Nanobody variants against a Treponema HMA domain-containing protein

Target sequence: MEQKIYVAGMTGSEDEQKTAAAVSAVAGVKRCVVNFEKAQVFVDYDENTADIEKTIRDAISSCGFDVLG

Starting nanobody sequence: EVQLVESGGGLVQPGGSLRLSCAASGRTDGISAMGWYRQAPGKGRELVAGIFVSSGKTGYADSVKGRFTISRDNAKNTLYLQMNSLRPEDTAVYYCAFLTSTRIGGYHEYQAYWGQGTLVTVSS

The site spans a helical face of the target, including Glu14, Glu16, Gln17, Ala21 and Ala25, and neighbouring strands bearing Arg31 to Asn35, Gln40 and Phe42. All structures and binding outcomes here are computed from models, not measured.

Residues are numbered sequentially along each chain, not by an antibody scheme. Every swap is in the nanobody, and each variant is compared with the parent sequence, the best design up to that point.

1. Problem: In CDR3, Tyr110 packs against target Glu16, Gln17, Ala20 and Val34, hydrogen-bonds to Glu16 and pairs backbones with Cys32. Which way does predicted affinity move with Tyr110Asn? Solution: Sharply downward. No reliable binding pose emerges, probably because the small amide cannot fill the ring's place between helix and strand.

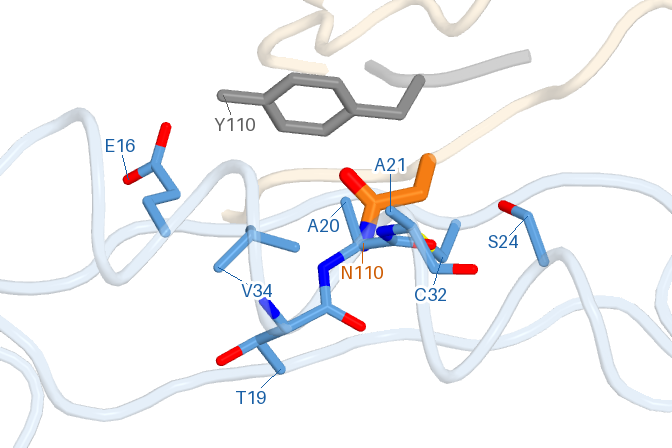
Tyr110Asn overlaid on the parent pose near target Glu16, Ala20 and Val34, with the old side chain gray, the new one orange and target residues blue. Each close-up shows one of several predicted models, with close polar atoms joined by dashes; only those that persist from model to model count as bonds in the text.

2. Problem: Ser55 in CDR2 hydrogen-bonds to target Glu14, while Glu109 in CDR3 forms a salt bridge with target Arg31 and touches Val33. Is Ser55Gly + Glu109Tyr a poorer predicted binder than the parent? Solution: Yes, poorer. Tyr109 keeps the contact with target Val33, but both polar links vanish and the hold on target Asn35 loosens. Either swap could be responsible.

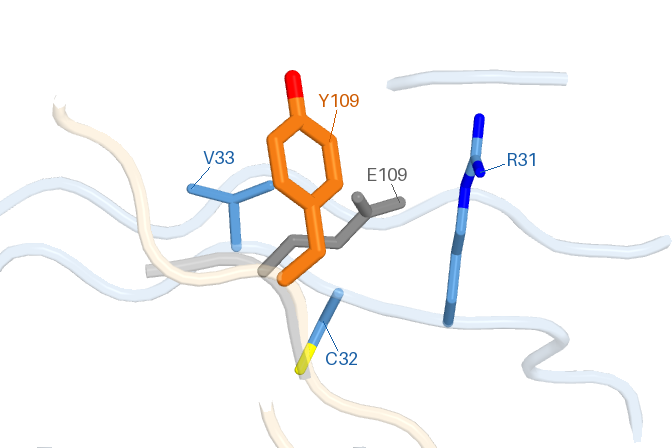
Glu109Tyr beside target Arg31, Cys32 and Val33.

3. Problem: Leu99 in CDR3 rests against target Gln17 and Ala21. Does Leu99Thr impair modelled binding? Solution: Yes, severely. The model finds no convincing pose. Threonine is shorter and more polar, so it probably cannot cover the helix as leucine does.

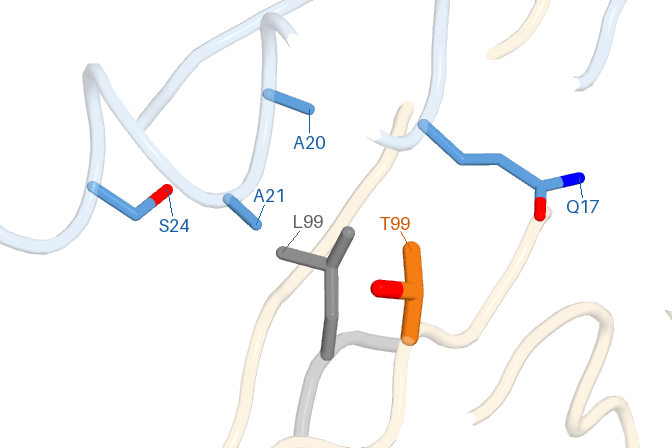
Leu99Thr facing target Gln17, Ala20 and Ala21.

4. Problem: Lys57 in CDR2 only grazes target Glu14, as Gln111 in CDR3 does target Lys30 and Arg31. Would ordering Lys57Ser + Gln111Ile give a better predicted binder? Solution: Yes, a much better one, which becomes the parent. Both new residues remain peripheral, though Tyr107 gains packing with target Val34, and Tyr110 with target Cys32. Isoleucine may favor an extended CDR3 backbone, but direct contacts do not explain the gain, and neither swap can be credited alone.

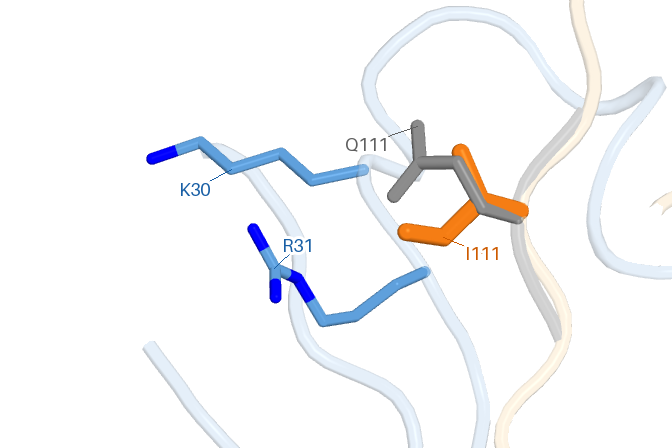
Gln111Ile near target Lys30 and Arg31.

5. Problem: Ser57 hardly reaches target Glu14, while Tyr107 in CDR3 covers target Val33, Val34, Asn35, Gln40 and Phe42 and hydrogen-bonds to Gln40. What happens to predicted binding with Ser57Ala + Tyr107Asp? Solution: It decreases. Ala57 stays marginal. Asp107 still touches target Val33 and gains a hydrogen bond to Asn35 and a salt bridge with Lys38, but these exposed links probably cannot repay the ring's lost packing.

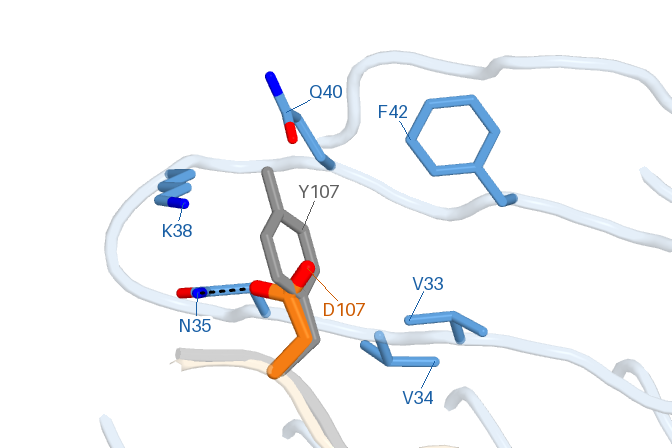
Tyr107Asp among target Val33, Asn35, Lys38, Gln40 and Phe42.

6. Problem: Leu99 now lies against target Ala20 and Ala21. In which direction does computed affinity move with Leu99Ile? Solution: Far downward. Ile99 makes no lasting contact, and Tyr107 slips off target Val34. Hydrophobicity is unchanged, so shape is the likely cause: like threonine, isoleucine branches next to the backbone.

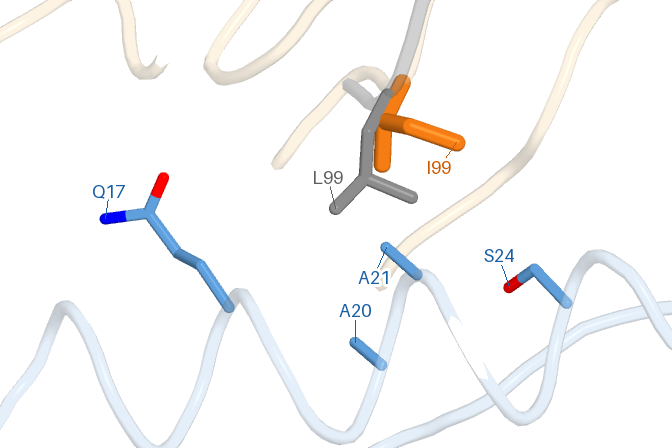
Leu99Ile opposite target Ala20 and Ala21.

7. Problem: Ala33 in CDR1 has no stable target contact, and Gly106 in CDR3 makes a backbone hydrogen bond to target Asn35. Is Ala33Val + Gly106Ala predicted to be a poorer binder? Solution: No, a better one, and both swaps are carried forward. The nanobody's Val33 reaches target Gln17, and Ala106 keeps the backbone bond. Framework Tyr37 gains a hydrogen bond to the backbone of target Ala21, and Phe52 adds packing with target Lys18. Fuller packing, a stiffer loop or both may account for the improvement.

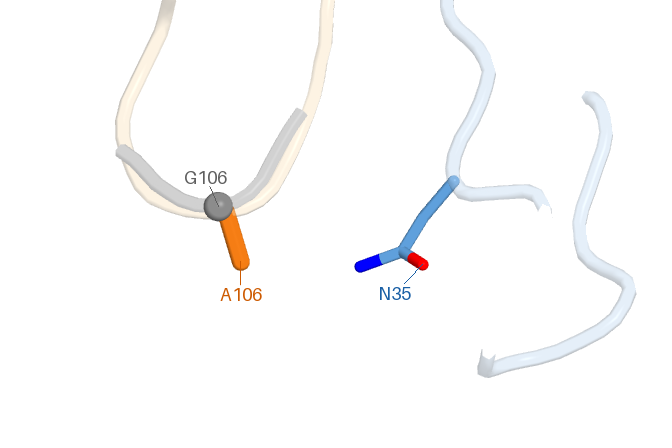
Gly106Ala next to target Asn35.

8. Problem: In CDR3, Thr100 has no persistent target contact, while Ala106 bonds through its backbone to target Asn35. Does Thr100Gly + Ala106Gly impair predicted binding? Solution: Yes, greatly. Neither glycine holds the target, Phe52 loses target Lys18, and Tyr107 loses target Val34. Gly106 makes the Asn35 bond in the starting design, so the added glycine at 100, or the two together, may leave the loop too flexible.

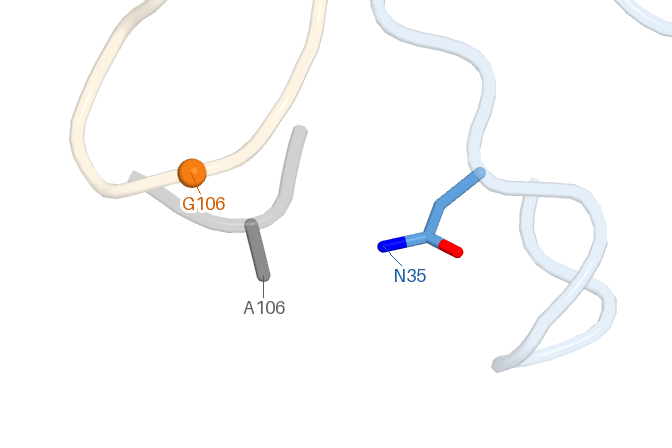
Ala106Gly beside target Asn35.

9. Problem: The nanobody's Val33 touches target Gln17, and Phe52 in CDR2 lies across target Glu14, Gln17 and Lys18. Would Val33Ile + Phe52Asp give a better binder in the model? Solution: No, a far worse one. Ile33 keeps its contact, but Asp52 only brushes target Gln17, and Ser55 and Ser57 lose their hydrogen bonds to target Glu14. Replacing a ring with a negative charge near that glutamate is the likelier cause.

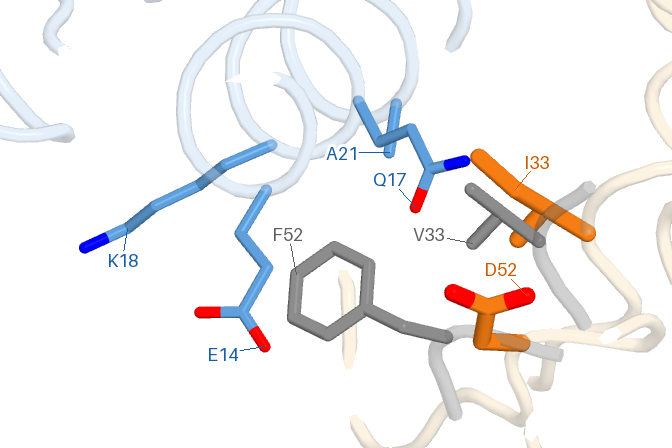
Val33Ile + Phe52Asp facing target Glu14, Gln17 and Lys18.

10. Problem: Ser55 hydrogen-bonds to target Glu14, and Glu109 packs against target Arg31 and Val33, pairing its charge with Arg31. What is expected of binding with Ser55Tyr + Glu109Thr? Solution: It decreases. Tyr55 touches target Ser13 and Glu14 and bonds to the Glu14 backbone. Thr109 retains only target Val33, and CDR3 loses contacts with target Val34, Asn35 and Phe42. As in variant 2, the missing salt bridge is a plausible cause, but again position 55 changes too.

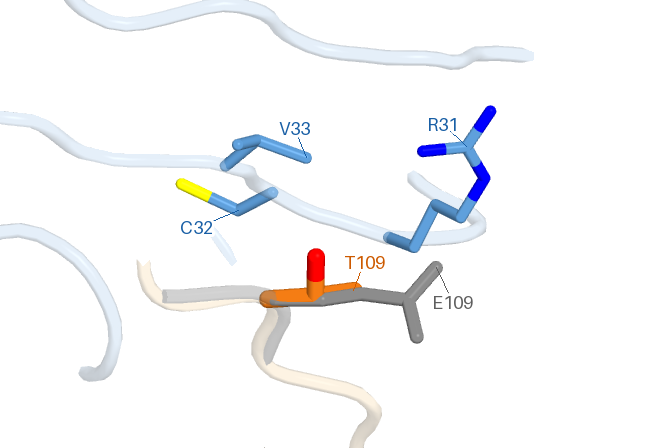
Glu109Thr beside target Arg31, Cys32 and Val33.

11. Problem: In the current parent, Ser57 hydrogen-bonds to target Glu14. Which way does predicted affinity move with Ser57Asn? Solution: It stays about level, and the parent keeps serine. Asn57 preserves the bond and adds some packing against Glu14, suggesting that either small polar side chain serves at this edge.

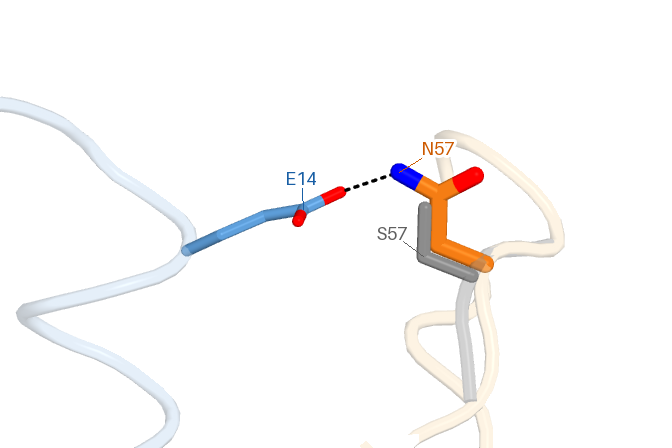
Ser57Asn near target Glu14.

12. Problem: Tyr110 contacts target Glu16, Gln17, Ala20, Cys32 and Val34. Is Tyr110Arg a poorer predicted binder than the parent? Solution: Yes, far poorer, with no dependable pose. Arginine could in principle pair with Glu16, but a flexible, charged chain is probably a poor substitute for a ring on this partly nonpolar patch.

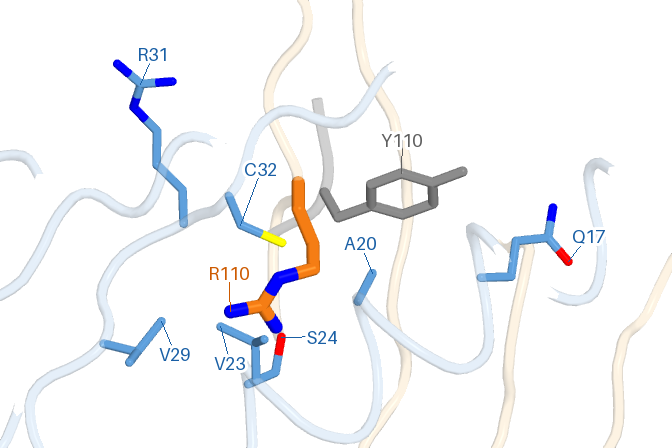
Tyr110Arg overlaid on the parent pose near target Gln17, Ala20, Arg31 and Cys32.

13. Problem: Besides packing, Tyr110 hydrogen-bonds to target Glu16 and to the Cys32 backbone. Does Tyr110Asp impair computed binding? Solution: Yes, heavily. The nanobody adopts a different pose, where Asp110 forms a salt bridge with target Lys4 and hydrogen bonds with Tyr6, Gln40 and Lys38. Lost ring packing and repulsion from Glu16 probably disfavor the original pose, and the new bonds do not compensate.

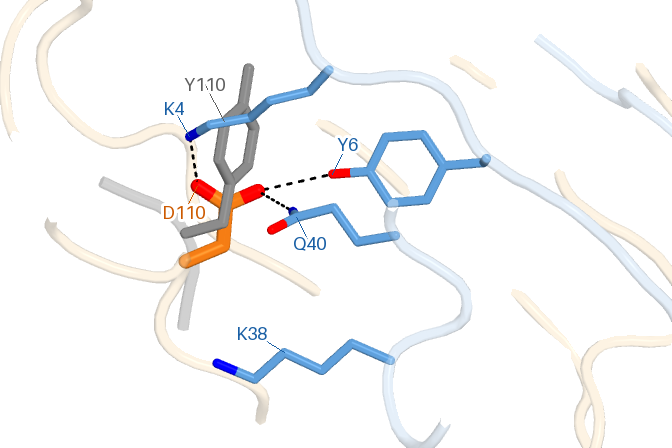
Tyr110Asp with the parent overlaid on the new pose, near target Lys4, Tyr6, Lys38 and Gln40.

14. Problem: Leu99 covers target Ala20 and Ala21, while His108 in CDR3 hydrogen-bonds to target Glu16 and pairs backbones with Val34. Would ordering Leu99Val + His108Asn give a better predicted binder? Solution: No, a worse one. Asn108 keeps both bonds, whereas Val99 loses steady contact. This points to valine, another residue branched next to the backbone, although the swaps are not tested separately.

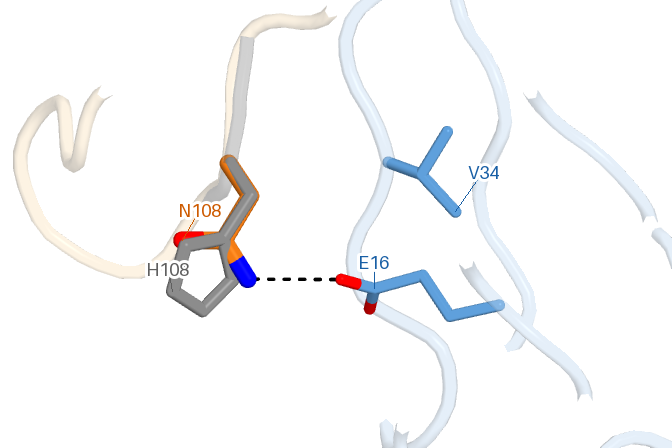
His108Asn beside target Glu16 and Val34.

15. Problem: Ala112 in CDR3 just skims target Ser24. What happens to modelled binding with Ala112Leu? Solution: It increases, and this variant becomes the parent. Leu112 packs against target Ser24 and Ala25, whose small side chains probably leave room for a larger nonpolar partner. The gain comes despite the loss of three links: Tyr37 to target Ala21, Phe52 to target Lys18, and Ser57 to target Glu14.

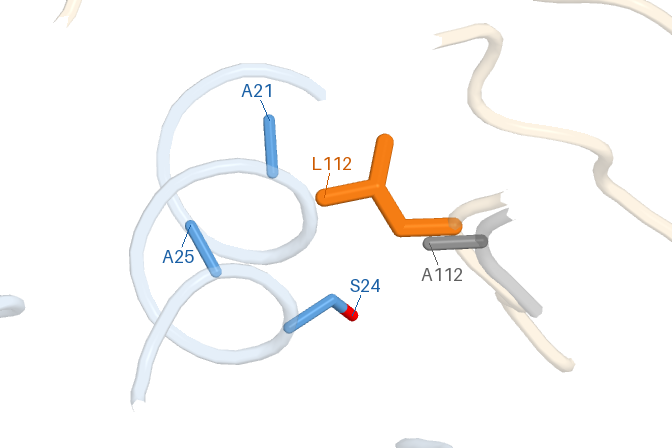
Ala112Leu facing target Ala21, Ser24 and Ala25.

16. Problem: Leu99 still sits against target Ala20 and Ala21. In which direction does predicted affinity move with Leu99Tyr? Solution: Steeply downward, with no credible pose. The ring is probably too bulky for a space that seems to fit leucine closely.

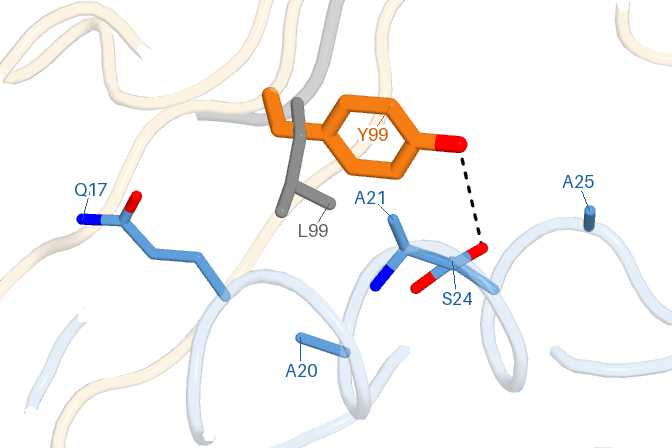
Leu99Tyr opposite target Gln17, Ala20, Ala21 and Ser24.

17. Problem: Tyr110 packs against target Glu16, Gln17, Ala20 and Val34, with hydrogen bonds to Glu16 and Cys32. Is Tyr110Thr expected to be a poorer binder? Solution: Yes, much poorer, and the model settles on no clear pose. Threonine offers a hydroxyl, but presumably lacks the reach and flat surface of tyrosine.

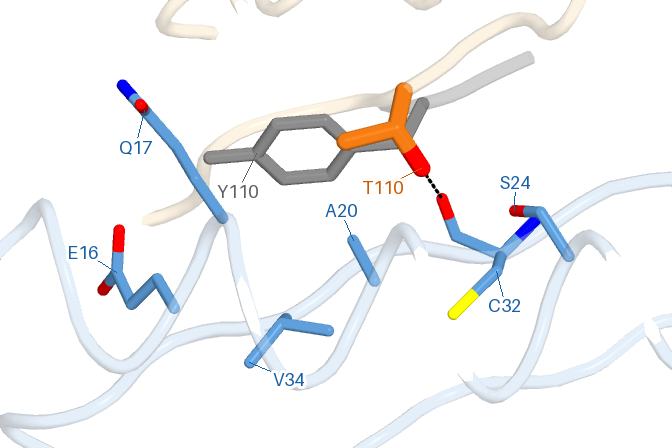
Tyr110Thr overlaid on the parent pose near target Glu16, Ala20, Cys32 and Val34.

The best design is variant 15, carrying Ala33Val + Lys57Ser + Gly106Ala + Gln111Ile + Ala112Leu. It has a confidently modelled interface and is predicted to bind far better than the starting nanobody.

Final nanobody sequence: EVQLVESGGGLVQPGGSLRLSCAASGRTDGISVMGWYRQAPGKGRELVAGIFVSSGSTGYADSVKGRFTISRDNAKNTLYLQMNSLRPEDTAVYYCAFLTSTRIGAYHEYILYWGQGTLVTVSS

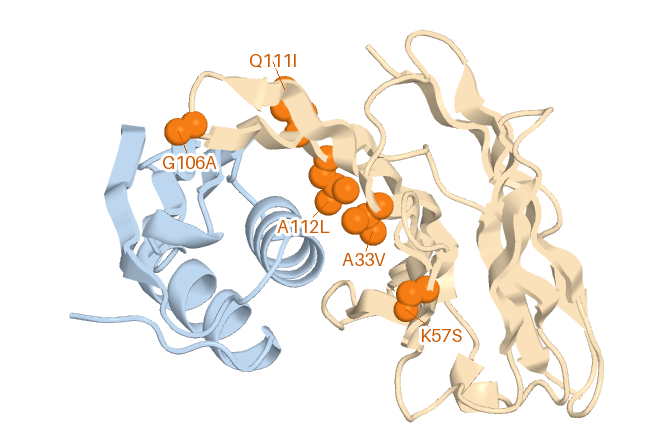
The final complex, with the target pale blue, the nanobody pale orange and side chains that differ from the start as orange spheres.

Against this target, the predictions favor a CDR3 that pairs backbones with the strand at Cys32 and Val34 while packing against the adjacent helix. The clearest preferences are for nanobody Tyr110 between helix and strand, Leu99 over target Ala20 and Ala21, and Leu112 over target Ser24 and Ala25. Paired swaps, which are less conclusive, support aromatic rings at nanobody positions 52 and 107, a glutamate at 109 facing target Arg31, and hydrogen-bond donors at 55 and 108 for target Glu14 and Glu16. Nanobody Val33 with Ala106, and Ser57 with Ile111, are favored as pairs, and asparagine serves about equally at 57.

The predictions argue against small or charged replacements for the interface rings, against residues at 99 that are bulkier than leucine or branch next to the backbone, and against glycines at both 100 and 106.